# Mutations across a modelled nanobody interface with a DUF4326 domain-containing protein

## The starting design and its seat on the target

The target was a DUF4326 domain-containing protein, and the binder was a nanobody of 121 residues. Residues in both are numbered sequentially along the chain shown.

Target sequence: MTKPVRLRLSRRAGFDLQAHSRQVNGLEAVNVARPGVWGNPFIVGKDGDRAYCVDLYKALLAGMIPLGKSVRHGELLAARLRVIAGIDRLRGKNLACWCALDGKPCHAEVLLDIANRPICEEVES

Starting binder sequence: QVQLQESGGGLVQAGGSLRLSCAASGRTSSILEMGWFRQAPGKEREFVAAILWRYGTENYADSVKGRFTISRDNAKNTVYLQMNSLKPEDTAVYYCAALVLKGPFDASEYWGQGTQVTVSS

Folding the sequences together gives this model.
Amino acid sequence: MTKPVRLRLSRRAGFDLQAHSRQVNGLEAVNVARPGVWGNPFIVGKDGDRAYCVDLYKALLAGMIPLGKSVRHGELLAARLRVIAGIDRLRGKNLACWCALDGKPCHAEVLLDIANRPICEEVES
Amino acid sequence: QVQLQESGGGLVQAGGSLRLSCAASGRTSSILEMGWFRQAPGKEREFVAAILWRYGTENYADSVKGRFTISRDNAKNTVYLQMNSLKPEDTAVYYCAALVLKGPFDASEYWGQGTQVTVSS
């Protein structure tokens, strides 16, 4: 089956994400940029540089609220829960964000990895 | 995989100062954040201060703003809490904590054993 990939959004007139996604590999796409359910709640320049904000996002999705974000605890917990509740809807779809396709850290790559992980290993071999 | 050792606690008179230290050892390259919590007898553990390890952003509980300063020395994997203008209400066991990202979806909190701070009136 076709493997989902990360796509880059464009501001050019006439850009159609779904048409672009289907041209790339035939898959439907989901926009995971902010604002929205899929956006990284950690903001570059406020919470750190881009790589650091992605690391904070990984920790959040692993269940760990940053220690000093206690005023944001409810917000961050809700953001995590919305991702967990909806992650199956991202499976098998291309994920689009504004980040360059340059191999540097991107929250969309985190979501792509989670959404397309093999089915749970709790089943015996 | 990360061990935290607090030091610097003790007995001090109201209005005095103390500096707490917490040294991290073990697999420290993945620390994202370190901080301080405290627990007074009969009360729940409460947040005091935290610092993002690489970026240096500081966060404080309202009760300590202006009196306490968190800082870090990345080379020594050590976080500090400078506590000034101490009040009897600051009496507690102070715990160091670290948030560590061990893998893409593997994060843990690590805690020290605590250091007693007692502020006499």

Every complex described here was modelled, and every binding outcome is a computed prediction, not a measurement.

The starting nanobody sat across two target loops, residues 45–49 and 63–69, and the helical surface beside them. From CDR1, Leu32 made a backbone hydrogen bond to target Tyr52, while the Glu33 side chain bonded to the backbone of target Leu67 and Gly68. CDR2 covered target Tyr52 and Gly48, with Arg54 also forming a salt bridge to target Asp55. CDR3 supplied mostly nonpolar contacts: Leu99 to target Met64 and Pro66, Leu101 to target Lys58 and Ala59, and Phe105 to target Ile114 and Arg117. Framework residues Phe37 and Phe47 rested against target Leu67 and Gly68.

## CDR3 beside the target helices

The first variant carried glutamate in place of Asp106. This CDR3 aspartate made only slight contact with target Ala62. For this variant, predicted binding to the target probably deteriorated, so the starting design remained the running best. Glu106 touched Ala62 just as lightly, but the salt bridge between binder Arg54 and target Asp55 was absent. The local contacts do not explain the result; the lost charge pair may have contributed.

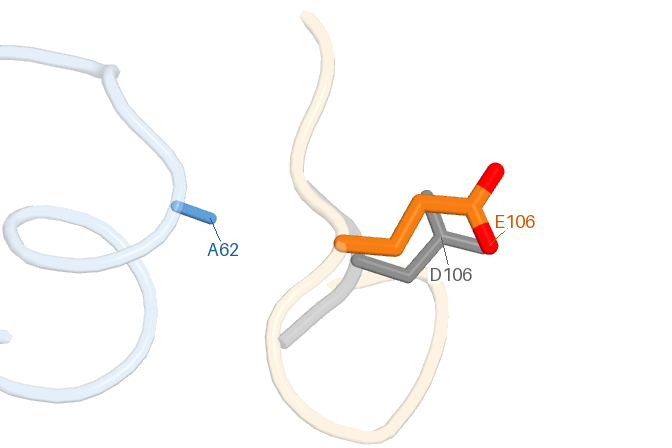
Glutamate in place of Asp106 near target Ala62, with the old side chain in gray, the new one in orange and the target's residues in blue. In every panel, a dashed line is a polar contact in that particular model; the discussion ignores those that don't recur across predictions.

Next came methionine in place of Ala107, a CDR3 residue that sat against target Ala59 and Met64. Against the target, this mutation was predicted to make for a much worse binder, and it was not kept. The model gave no dependable placement for the altered interface. A plausible reason is size: methionine is far bulkier than alanine at a position already in contact with the target.

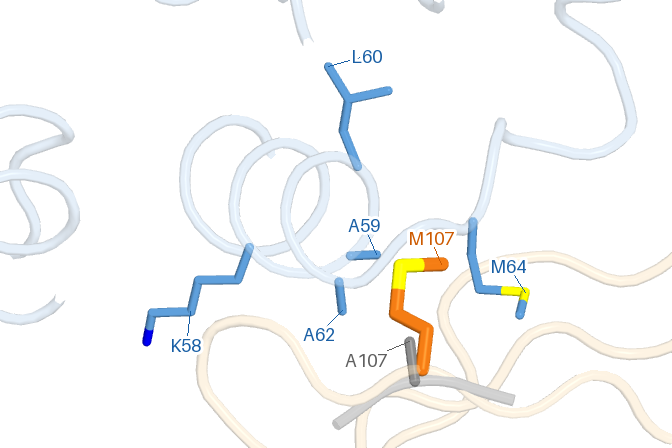
Methionine in place of Ala107, laid onto the earlier design's pose, with target Lys58, Ala59, Leu60, Ala62 and Met64.

## CDR2 over Tyr52 and the 45–49 loop

In the following variant, glycine took the place of Tyr55, whose ring lay against target Gly48. With glycine installed, the binder was expected to prove equivalent, and the running best stood. Gly55 only grazed target Asp47, Gly48 and Tyr52. Elsewhere, binder Arg54 exchanged its salt bridge with target Asp55 for one with target Asp49, and Leu32 gained contact with Tyr52. These gains may have offset the missing ring.

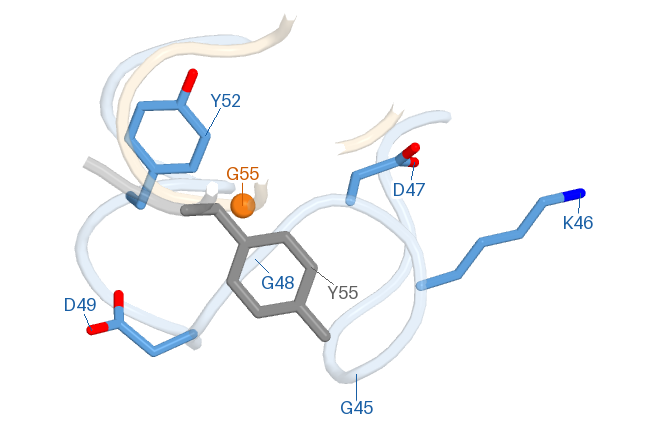
Glycine in place of Tyr55, with target Gly45, Lys46, Asp47, Gly48, Asp49 and Tyr52.

Glutamate in place of Arg54 reversed the charge of a CDR2 side chain that lay on target Tyr52 and paired with target Asp55. Swapped into the running best, the mutation was predicted to impair binding, and it was set aside. No reliable pose emerged for the new side chain. Like charges probably mattered here, since target Asp49 and Asp55 are both acidic.

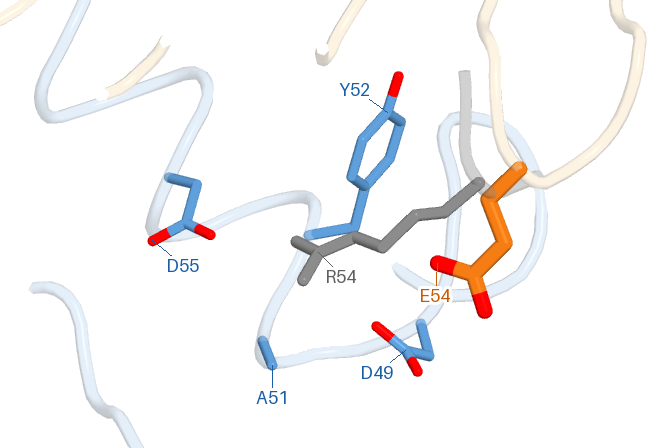
Glutamate in place of Arg54, with target Asp49, Ala51, Tyr52 and Asp55.

Methionine was then placed at Leu52, a CDR2 residue that contacted target Tyr52. With Met52, the binder likely ranked above the running best, and this variant became the new one. Met52 kept its contact with Tyr52 and added target Leu56. The longer, still nonpolar side chain probably accounts for the extra reach.

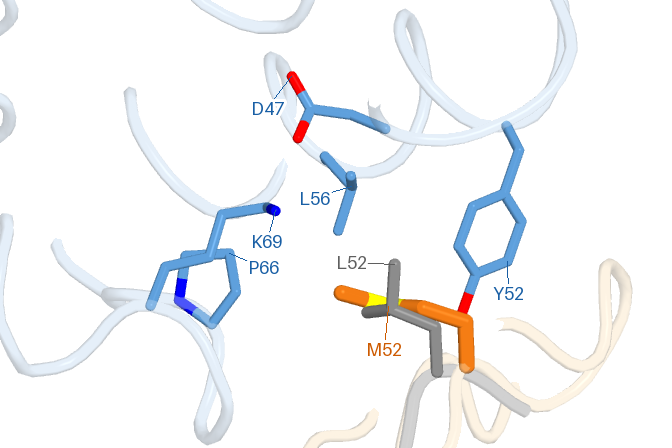
Methionine in place of Leu52, with target Asp47, Tyr52, Leu56, Pro66 and Lys69.

## The surface around Leu67 and the end of CDR3

Arginine in place of Gly35 altered a CDR1 position that brushed target Leu67. For this variant, binding to the target probably deteriorated sharply, and the Met52 design was retained. The modelled interface could not be placed with confidence. The likely difficulty is a large, charged side chain where there had been none, next to a nonpolar target residue.

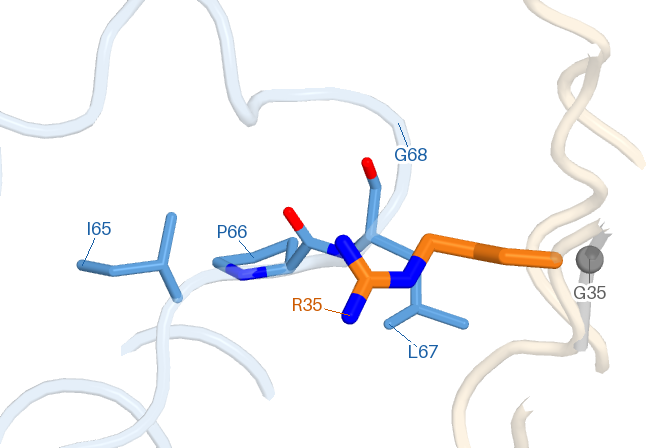
Arginine in place of Gly35, laid onto the earlier design's pose, with target Ile65, Pro66, Leu67 and Gly68.

Tyrosine in place of Glu109 came next. In the running best, this CDR3 glutamate rested on target Leu67. Against the target, the mutation was predicted to make for a better binder, and it was carried forward alongside Met52. Tyr109 contacted target Met64, Ile65 and Leu67, and its side chain hydrogen-bonded to the backbone of Ile65. An aromatic ring with a polar hydroxyl probably suits this mainly nonpolar stretch better than a carboxylate.

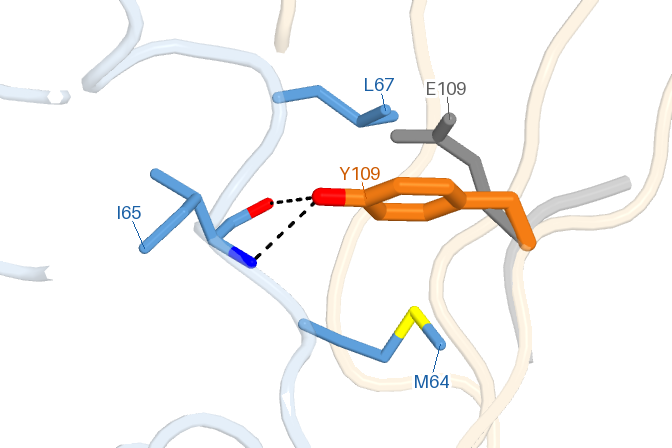
Tyrosine in place of Glu109, with target Met64, Ile65 and Leu67.

Leucine was tested in place of Phe105, which by then touched target Leu61, Val110, Asp113, Ile114 and Arg117. With leucine installed, the binder was expected to prove equivalent, and Phe105 stayed in the running best. Leu105 kept Leu61 and Ile114 only. The smaller side chain still offered a nonpolar surface, which may be most of what this position needed.

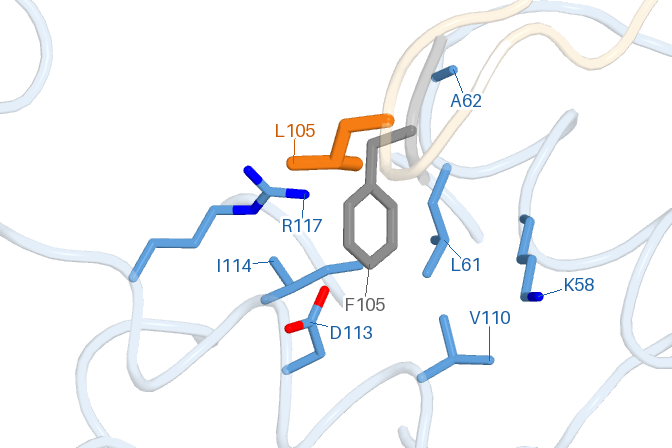
Leucine in place of Phe105, with target Lys58, Leu61, Ala62, Val110, Asp113, Ile114 and Arg117.

Serine in place of Ala98 changed a CDR3 residue in marginal contact with target Leu67. Swapped into the running best, it was not predicted to alter binding, and the running best was unchanged. Ser98 touched Leu67 as lightly as alanine had. The two side chains are similarly small, which fits the result.

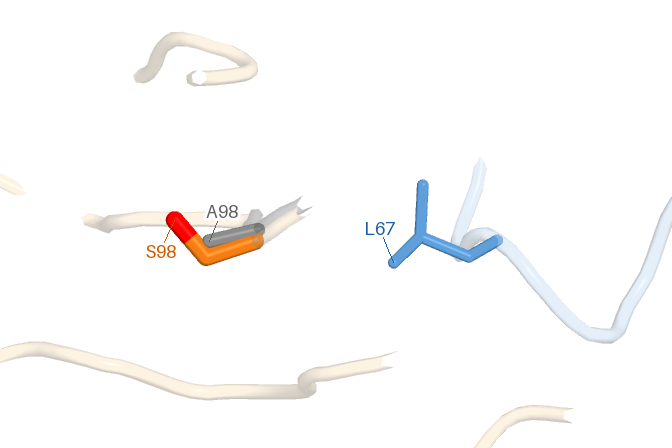
Serine in place of Ala98, with target Leu67.

## CDR3 and CDR2 mutations in combination

One variant combined four mutations: glycine in place of Ser30, leucine in place of Phe105, glutamate in place of Asp106 and lysine in place of Tyr109. Ser30 had no steady target contact; the other three kept the contacts already described. With all four, the binder likely ranked below the running best, which was kept. Lys109 retained only target Leu67, losing Met64, Ile65 and the hydrogen bond. Leu105 was left with Ile114, and Glu106 still barely reached Ala62. The backbone hydrogen bonds from binder Leu32 and Trp53 to target Tyr52 also disappeared, as did Tyr55's contact with Gly48. Lysine's lack of an aromatic ring may have hurt, but the mutations cannot be separated here.

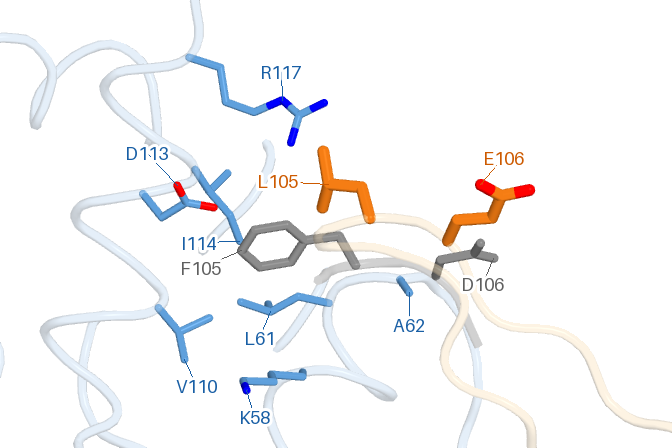
Leucine in place of Phe105 and glutamate in place of Asp106, with target Lys58, Leu61, Ala62, Val110, Asp113, Ile114 and Arg117.

Another variant joined glycine in place of Ser30, tyrosine in place of Arg54, leucine in place of Lys102 and leucine in place of Phe105. Arg54 at this stage lay on target Tyr52 without a salt bridge, and neither Ser30 nor Lys102 had a steady contact. For this variant, binding to the target probably improved, and all four mutations entered the running best. Tyr54 met target Gly48, Asp49 and Tyr52, while Leu105 touched Ile114 and Arg117. Met52 gained Pro66, and Tyr55 gained Gly45 and Lys46 but lost Tyr52; Leu101 lost Ala59. Gly30 and Leu102 remained without steady contacts. Tyrosine's broad aromatic surface may have helped at position 54, though no single mutation can be credited.

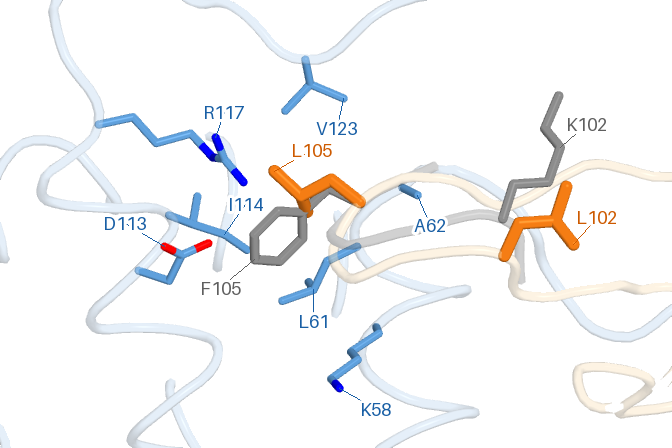
Leucine in place of Phe105 and leucine in place of Lys102, with target Lys58, Leu61, Ala62, Asp113, Ile114, Arg117 and Val123.

## CDR2 on the 45–49 loop again

Arginine in place of Tyr55 replaced a ring that now contacted target Gly45, Lys46, Asp47 and Gly48. Against the target, this mutation was predicted to make for a much worse binder, and it was dropped. Arg55 kept a hydrogen bond to the backbone of Gly45, but the broader contact was gone, as was Met52's contact with Pro66. Placing a positive charge near target Lys46 was probably unfavorable.

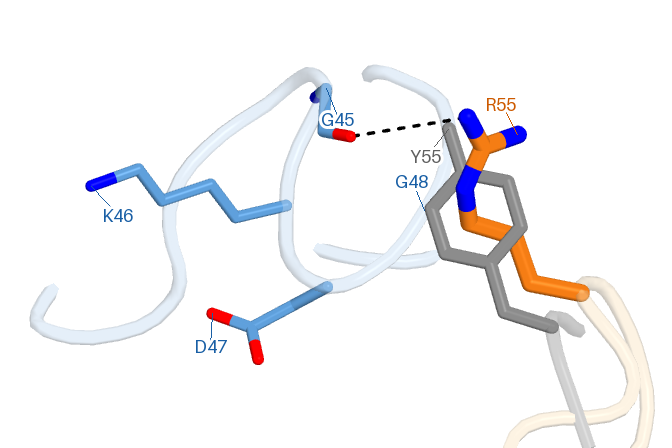
Arginine in place of Tyr55, with target Gly45, Lys46, Asp47 and Gly48.

## Mutations spread over all three CDRs

The next variant held serine in place of Glu33, phenylalanine in place of Trp53, tyrosine in place of Asn59 and methionine in place of Ala107. Glu33 contacted target Pro66 and Leu67 and bonded to the backbone of Leu67 and Gly68; Trp53 made a backbone hydrogen bond to Tyr52; Asn59 rested on Gly68; Ala107 sat against Ala59 and Met64. With these installed, the binder was expected to prove far inferior, and the running best held. None of the four could be placed reliably. Methionine's bulk at 107 is a likely contributor, but the separate effects are unknown.

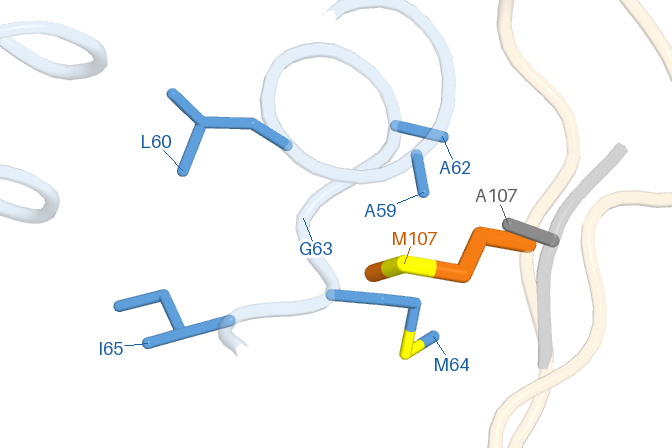
Methionine in place of Ala107, laid onto the earlier design's pose, with target Ala59, Leu60, Ala62, Gly63, Met64 and Ile65.

Alanine in place of Tyr54 was then examined alone. The tyrosine touched target Gly48, Asp49 and Tyr52. Swapped into the running best, alanine was predicted to impair binding, and Tyr54 stayed. Ala54 reached only Tyr52, and Met52 lost Pro66. Alanine's much smaller surface probably explains the loss of contact.

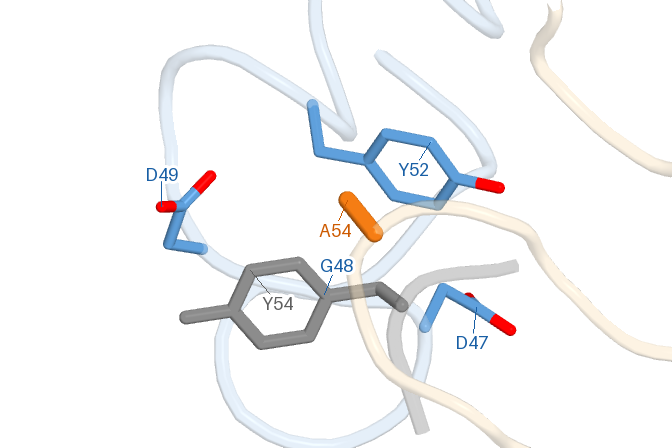
Alanine in place of Tyr54, with target Asp47, Gly48, Asp49 and Tyr52.

A further variant carried isoleucine in place of Leu32, valine in place of Glu33, histidine in place of Tyr54 and tyrosine in place of Asn59. Leu32 combined its backbone hydrogen bond to target Tyr52 with contacts to Tyr52, Asp55 and Leu56; the other three had the roles already given. With this set, the binder likely ranked far below the running best, which did not change. The model found no trustworthy arrangement for any of them. Valine cannot replace the side-chain hydrogen bonds of Glu33, a possible factor among four.

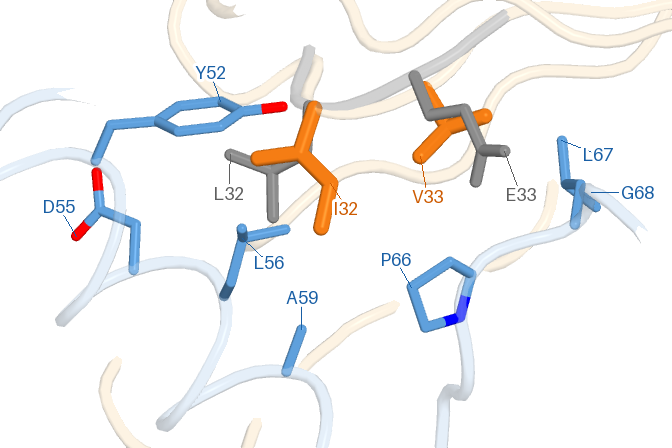
Isoleucine in place of Leu32 and valine in place of Glu33, laid onto the earlier design's pose, with target Tyr52, Asp55, Leu56, Ala59, Pro66, Leu67 and Gly68.

The last variant brought together tryptophan in place of Glu33, phenylalanine in place of Tyr55, phenylalanine in place of Ala98 and methionine in place of Leu105. The original residues spanned the 63–69 loop, the 45–49 loop and the surface at Ile114 and Arg117. For this variant, binding to the target probably deteriorated severely, and it was not adopted. All four new side chains lacked a settled pose. Bulky residues replacing Glu33 and Ala98 may have crowded the interface, but the contributions cannot be divided.

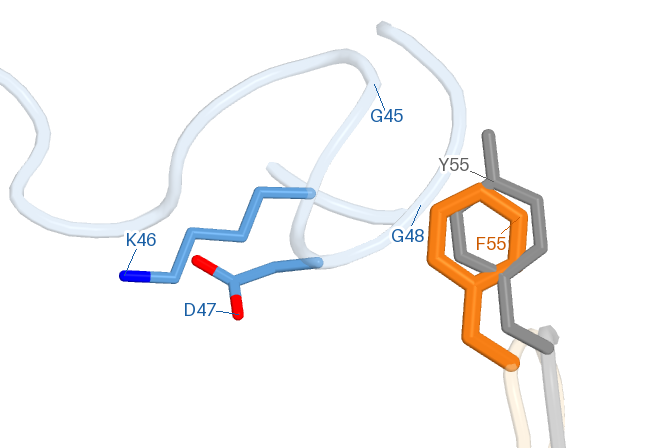
Phenylalanine in place of Tyr55, with target Gly45, Lys46, Asp47 and Gly48.

The overall best was therefore the variant that added Gly30, Tyr54, Leu102 and Leu105 to Met52 and Tyr109. It was predicted to bind far better than the starting design.

Final binder sequence: QVQLQESGGGLVQAGGSLRLSCAASGRTSGILEMGWFRQAPGKEREFVAAIMWYYGTENYADSVKGRFTISRDNAKNTVYLQMNSLKPEDTAVYYCAALVLLGPLDASYYWGQGTQVTVSS

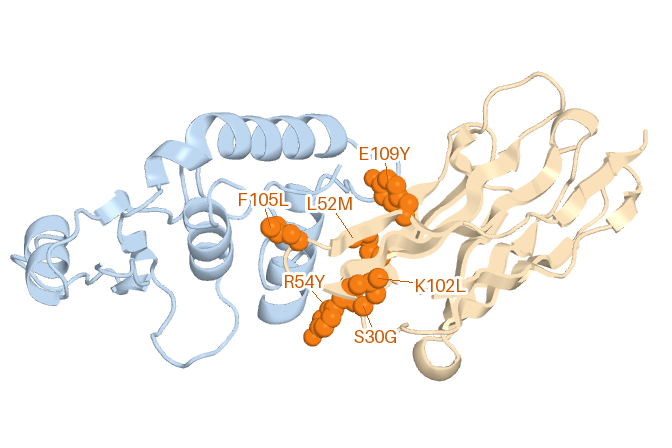
The whole final complex, with the target in pale blue, the binder in pale orange and the side chains that differ from the start as orange spheres.

## What this target wants from a binder

The predictions favored a nonpolar, partly aromatic surface across target Tyr52, Leu56 and the 63–69 loop, with a few well-placed hydrogen bonds. Position 52 favored methionine over leucine. Position 109 favored tyrosine over glutamate; lysine there appeared only in a weaker combination. At 54, tyrosine outperformed alanine, while glutamate was unfavorable when it replaced the original arginine.

Position 55 was less simple. Glycine matched tyrosine in the starting design, yet arginine was strongly disfavored in a later one, so the clearer lesson is to avoid that positive charge near target Lys46. At 105, leucine served about as well as phenylalanine, consistent with a need for nonpolar contact near Ile114.

Small residues were favored at 35 and 107, where arginine and methionine, respectively, were each strongly disfavored alone. Position 98 accepted serine as readily as alanine. Aspartate was preferred to glutamate at 106, for reasons the contacts leave open.

Glu33 appears worth keeping for its hydrogen bonds to the 67–68 backbone, and Leu32, Trp53 and Asn59 for their existing contacts. That advice is tentative, because replacements at these four positions were examined only in combinations. Likewise, Gly30 and Leu102 belong to the best design, but their individual value remains unresolved.